Fitting a minibinder to spore protein SP21

This site on the bacterial spore protein SP21 posed a problem of mixed chemistry. A largely hydrophobic helical surface lay among charged side chains and beside a strand with polar backbone groups, so a partner had to cover the greasy parts without stranding the polar ones.

The target sequence: MNFLGVDSVYNLRVHEIMSFLLGSDATDERVGVYYPLLDVYESNEALIVEVEVPGVEAEDVEVEVLGRTLRITGQKRDGLDAQSVRYLRMERGFGRFARELEVPERFDLETVEARFTDGVLSITISRAPSRAEVVRHIAIE

The 71-residue starting binder: HIPTKEEVRSSFEQMDRKELLYVARSLVENLRLYDDLSDSDLDFLESLEVIVANEPDDMREQVLAAFDKVN

Modelled complex:
């Protein structure tokens, strides 16, 4: 887990360094730093992932499954014309983001559902049906 | 405003160890989001990944040496 939200001055420096490295030739787009926080928990019935993405539009978020990996990607726009402002303090993150997590096999990735409400992306993955234990007798020949 | 290489270098020189580690980790996470990085940016990313994993006593010197190679 990265050091999110610990020091807002550090985020401004990260933003400046990223701007240099990428050479932001897209004048209408700001290079940002965004690392959305999430919780993962389970109940008897499901694995729940809740991702805090305030100000992100549902159309700007994707939830994908590759193998056992759940991947959440998207973009948080800052809504400002970067050519019309100069930041004096920048504590909020903006820009592209990606979060990944491995889903334990006890959860059925064919059942993934995602809901987006009030800046929280909620992902629910139902528990896979338990496999009944079967006694197998091995013939001795 | 896009800072110059010298301004960025100066920023690295002024960071204490706590800030440098935070910034390096954040740079790694953010650079990984791009699939079209230049070769020099990829080399810098790879250097930062090693530095962050090892957390060496001379971390600033290693970050600066890696950054000096960026175009």

All structures and outcomes here were computed, and none was tested experimentally. Each design was made from the best one so far, the template, and compared with it. Residues belong to the binder unless marked as the target's.

Lys5Ala was predicted to leave binding about the same. In helix 1, alanine rested against target Phe20 as lysine had, which suggests that this contact needed neither the long chain nor its charge. The starting design remained the template.

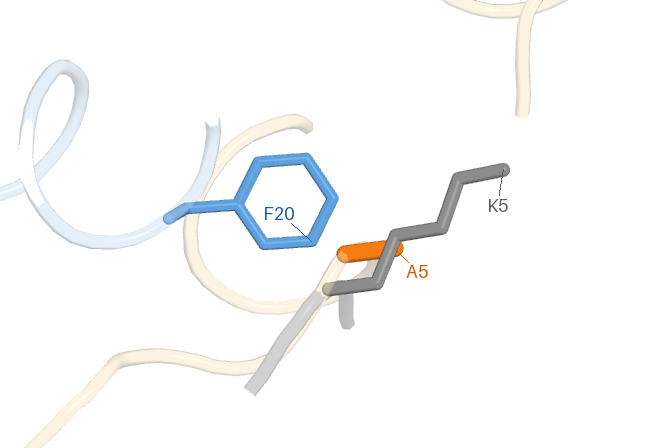
Lys5Ala beside target Phe20, with the old side chain gray, the new one orange and the target blue. Only one of the repeated predictions is pictured each time, with dashes for its possible hydrogen bonds; the text follows the consensus of the predictions, so the two can differ.

The variant with Val8Leu, Lys18Ser, Val23Arg and Phe67Leu engaged the target far less strongly in the prediction, and could not be placed reliably. Val8 had touched target Ile17 and Phe20, Val23 target Val14, and Phe67 target Phe20. Putting arginine into a hydrophobic contact was a plausible cause, though no swap was isolated.

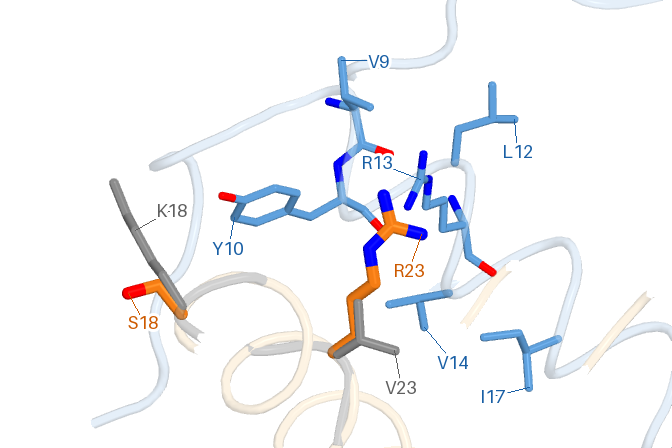
Val23Arg and Lys18Ser overlaid on the template's pose, near target Tyr10, Arg13 and Val14.

Met15Tyr yielded a binder expected to grip less firmly than the template. Methionine, in the loop after helix 1, had lain against target Arg13, whereas the variant had no dependable pose. A rigid ring may have fitted poorly where a flexible chain could adapt.

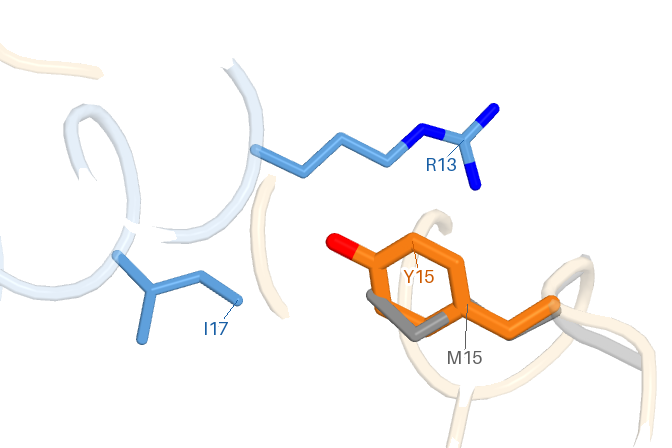
Met15Tyr overlaid on the template's pose, with target Arg13 and Ile17.

Making Glu29Leu, Asn30Gln, Leu33Ile and Tyr34Asp together was predicted to improve binding. On helix 2, Glu29 had only grazed target Tyr35, but Leu29 lay along the target strand at Ala98, Arg99 and Glu100. Gln30 kept asparagine's contact with target Met18, added target Tyr35, and hydrogen-bonded to the backbone of target Tyr34 and Ala98. Ile33 covered target Arg96 through Ala98 as leucine had, adding a backbone hydrogen bond to that arginine.

In the following loop, Asp34 gave up tyrosine's packing against target Met18 and Leu22 and merely brushed the latter. Closer engagement of the strand probably helped, but the credit belonged to the group, and all four swaps entered the template.

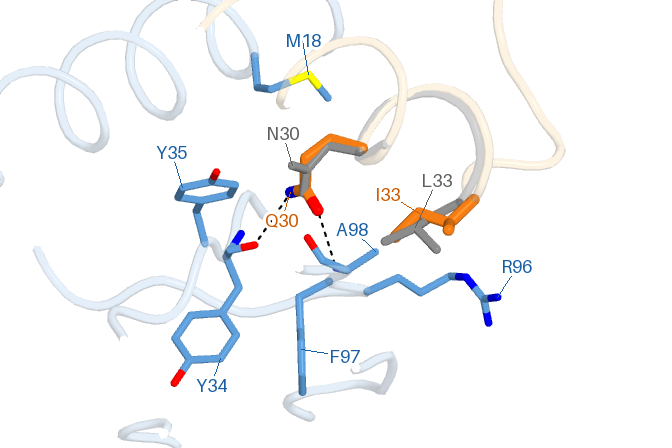
Asn30Gln and Leu33Ile, with the old binder overlaid on the new pose, near target Met18, Tyr35 and Arg96 to Ala98.

The Glu61Lys variant was modelled as engaging the target about as strongly as the template did. Neither side chain at this helix 4 position made lasting contact with the target, which probably explains why reversing the charge mattered so little. Glu61 stayed.

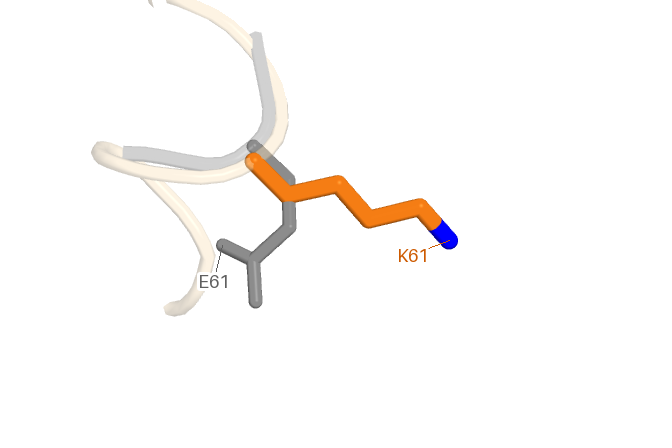
Glu61Lys, with no target residue near enough to draw.

Asp41Glu gave a binder predicted to grip far more firmly, and it became the template. The helix 3 aspartate had touched target Leu21 while sitting close to the like charge of target Asp25. Glutamate only skimmed target Leu21 and Leu22, while Leu31 and Asp34 settled against target Leu22. Since the charge was unchanged, the extra methylene may have let the carboxylate escape the repulsion.

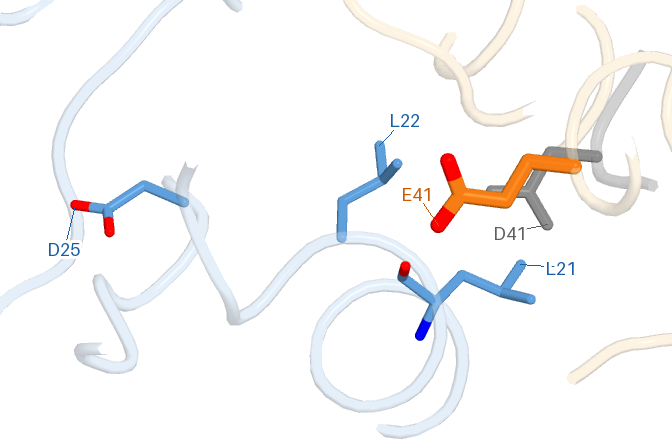
Asp41Glu with target Leu21, Leu22 and Asp25.

With Ser11Lys, Lys18Glu, Leu27Val and Asp34Ile, predicted binding was severely compromised. Ser11 had hydrogen-bonded to target Arg13 and Glu16; lysine lost those bonds and brought a positive charge up to the arginine. Glu18 scarcely reached target Met1, where lysine had packed, while Val27 and Ile34 kept their predecessors' partners. Repulsion was a reasonable suspect, but any of the swaps could have contributed.

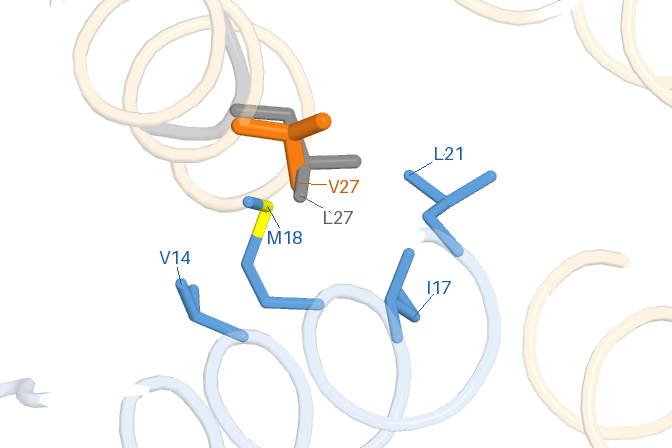
Leu27Val among target Val14, Ile17, Met18 and Leu21.

The Glu19Asp variant was computed to engage the target far less strongly. From helix 2, glutamate had leaned on target Tyr10 and formed a salt bridge with target Arg13. Aspartate held neither, and Tyr22 lost its hold on target Asn11. The same charge on a shorter chain apparently lacked the reach.

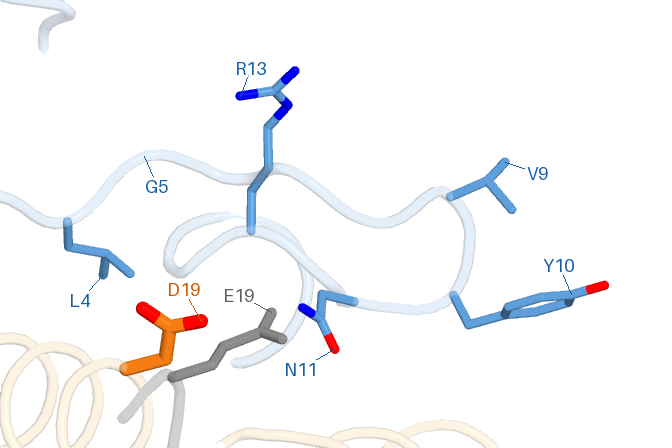
Glu19Asp near target Tyr10, Asn11 and Arg13.

Ile2Asp, Pro3Asn, Thr4Phe and Lys18Trp produced a binder with a far weaker predicted grip and no trustworthy placement. Pro3 had rested on target Glu16 and Lys18 on target Met1, while Ile2 and Thr4 had made only glancing contact. The contacts did not reveal which swap mattered.

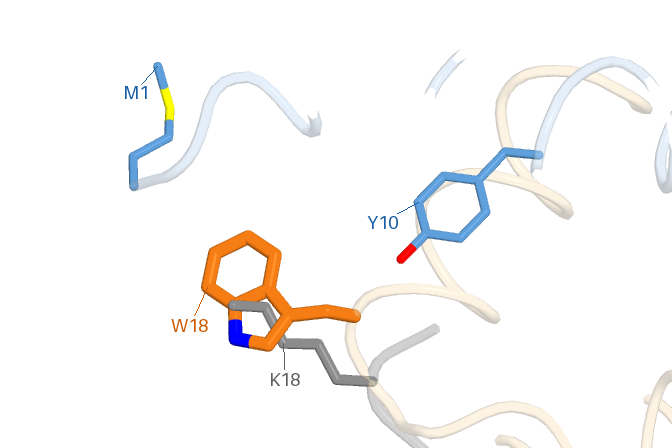
Lys18Trp with target Met1 and Tyr10.

Arg25Leu was expected to compromise binding badly, and its pose was left uncertain. This helix 2 arginine had hardly touched target Phe3, so its direct contacts did not explain so large a loss.

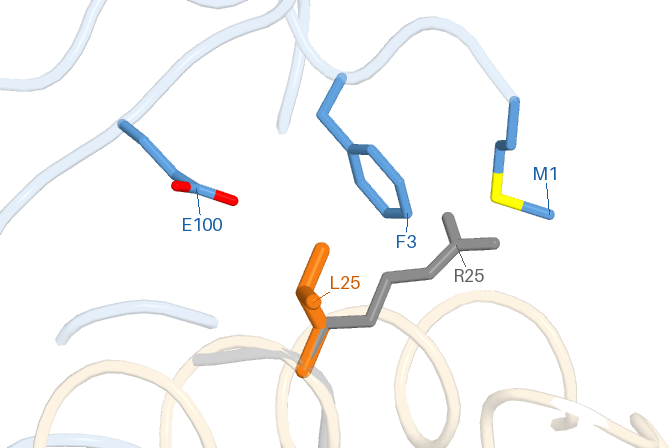
Arg25Leu overlaid on the template's pose, near target Met1, Phe3 and Glu100.

The variant carrying Glu19Trp, Tyr22Met, Arg25Trp and Gln30Ile was predicted to engage far less strongly, with no settled pose. Tyr22 had nestled among target Phe3, Val6, Tyr10 and Asn11, hydrogen-bonding to target Asn11 and Arg99. The swaps removed its hydroxyl along with the Glu19 carboxylate and Gln30 amide, and hydrophobic bulk presumably could not replace such directional interactions.

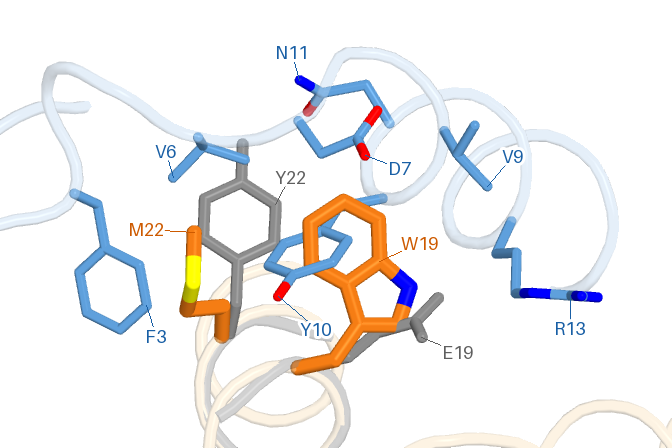
Tyr22Met and Glu19Trp overlaid on the template's pose, with target Phe3, Tyr10, Asn11 and Arg13.

Ser11Tyr yielded a binder modelled as gripping more firmly, and was carried forward. Serine had hydrogen-bonded from helix 1 to target Arg13 and Glu16; tyrosine packed against both and still bonded to the glutamate. Ile2 also gained contact with target Ser19. The added packing seems to have outweighed the loss of Glu19's salt bridge to target Arg13, suggesting that Glu19 mattered for more than that bridge.

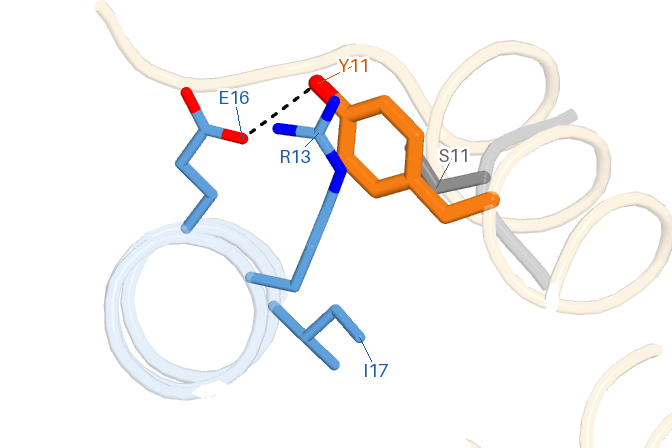
Ser11Tyr beside target Arg13, Glu16 and Ile17.

With Gln30Ile alone, computed binding fell sharply. Isoleucine still touched target Met18 and Tyr35, but could not make glutamine's hydrogen bond to the backbone of target Ala98. That pointed to the amide as the valuable part, although contacts with target Phe3 and Ser19 were also lost elsewhere.

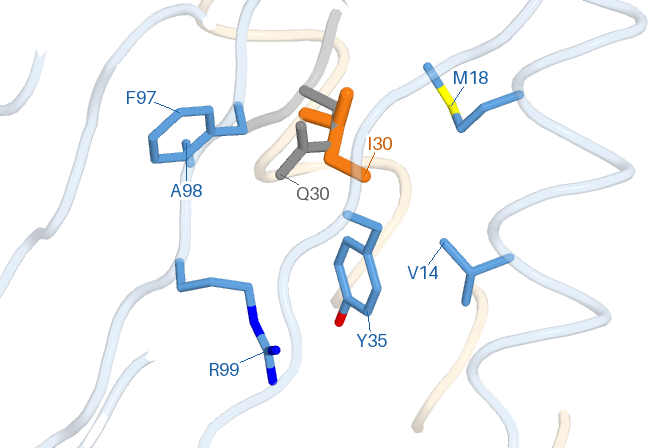
Gln30Ile with target Met18, Tyr35 and Ala98.

The variant combining Tyr11Ser, Leu29Glu, Ile33Leu and Glu41Asp engaged far less strongly in the prediction and lacked a reliable pose. These reversions altered the residues facing target Arg13 and Glu16, the target strand, and target Leu22. Their separate costs were unresolved, but the retained Gln30 and Asp34 were apparently not sufficient by themselves.

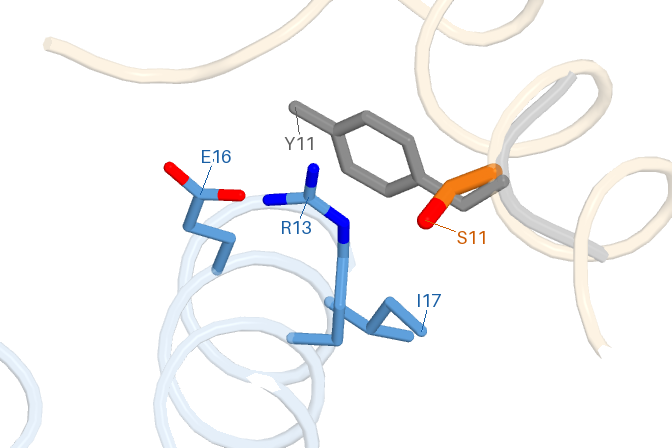
Tyr11Ser overlaid on the template's pose, near target Arg13, Glu16 and Ile17.

Gln30Trp gave a binder expected to grip far less firmly. Tryptophan kept target Met18 and reached target Val14, Gly32 and Val33, but lost target Tyr35 and the bond to target Ala98. Helix 2 also came away from target Phe3. As with isoleucine, packing seemed a poor substitute for a well-placed amide.

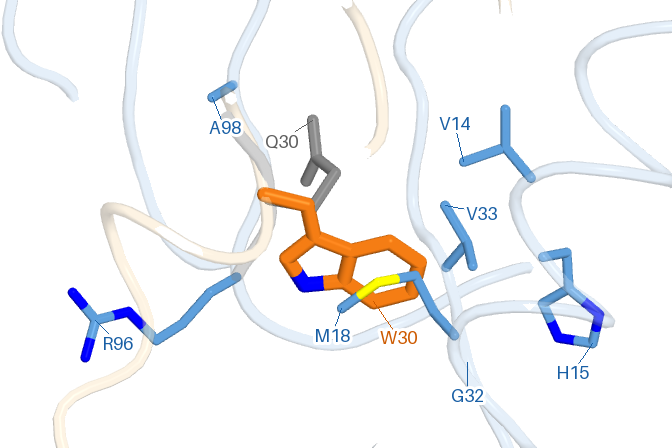
Gln30Trp among target Val14, Met18, Gly32, Val33 and Ala98.

Restoring the original loop residue with Asp34Tyr was predicted to weaken binding greatly. Aspartate had touched just target Leu22, whereas tyrosine also met target Met18, Arg30 and Arg96 and hydrogen-bonded to the backbone of target Arg30. However, the binder shifted, taking Met15 off target Arg13 and Lys18 and Leu21 off target Phe3. The ring's local gains probably came at the expense of the overall fit.

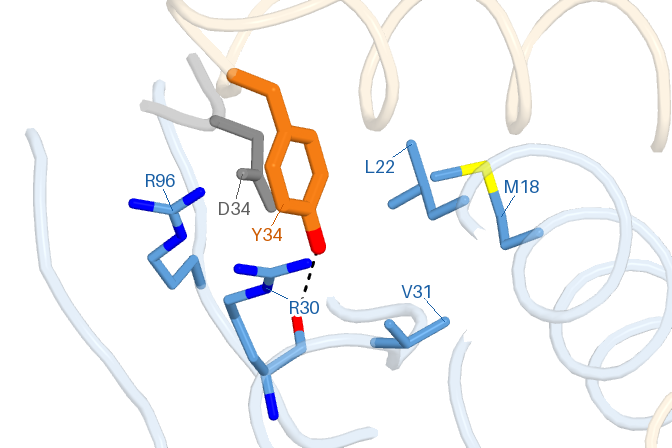
Asp34Tyr with target Met18, Leu22, Arg30 and Arg96.

The Val23Leu variant was modelled as engaging far less strongly than the template. Leucine kept valine's contact with target Val14 and added target Ile17, but Lys18, Leu21 and Tyr22 all lost target Phe3. The larger side chain may have wedged that end of helix 2 away from the target.

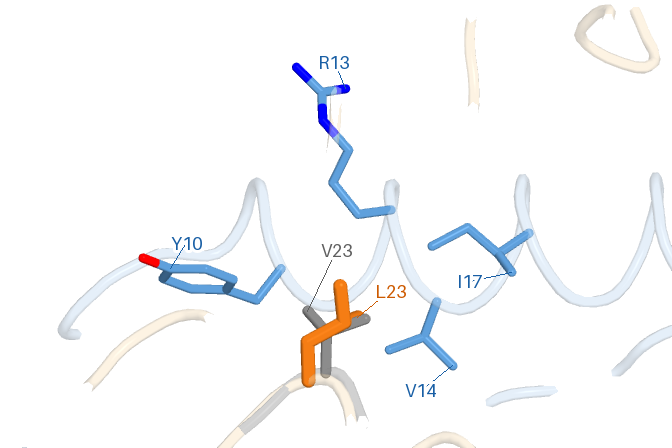
Val23Leu near target Tyr10, Arg13, Val14 and Ile17.

The best design overall was the template that emerged from Ser11Tyr, which also carried Glu29Leu, Asn30Gln, Leu33Ile, Tyr34Asp and Asp41Glu. It was predicted to bind far better than the starting binder, with a confidently modelled interface.

Its sequence: HIPTKEEVRSYFEQMDRKELLYVARSLVLQLRIDDDLSDSELDFLESLEVIVANEPDDMREQVLAAFDKVN

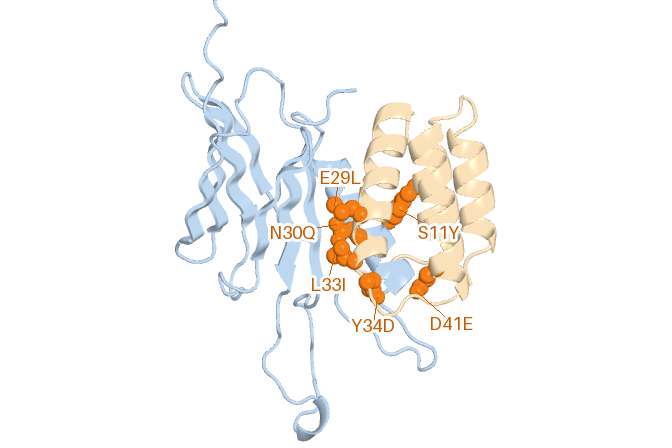
The final complex, with the target pale blue, the binder pale orange and side chains that differ from the start as orange spheres.

For this target, the predictions favored a hydrophobic face of Val8, Phe12, Val23, Leu27, Leu31, Phe44 and Phe67 over the target helix from Val14 to Leu22. Along the target strand they favored glutamine at 30, whose amide reached the backbone, together with Leu29 and Ile33, which were never tested singly. Tyrosines at 11 and 22 combined packing with hydrogen bonds, though only Tyr11 was isolated. Positions 19 and 41 did best with the length of glutamate, and position 34 with a small aspartate rather than tyrosine.

The predictions disfavored extra bulk at 15, 23 and 34, hydrophobic replacements for Arg25 or Gln30 and, more tentatively, like charges close to target Arg13 or Asp25. Positions 5 and 61 tolerated the swaps tried. Several poorer designs gained local contacts while letting go of target Phe3, so a larger side chain was best judged by what happened across the whole modelled interface.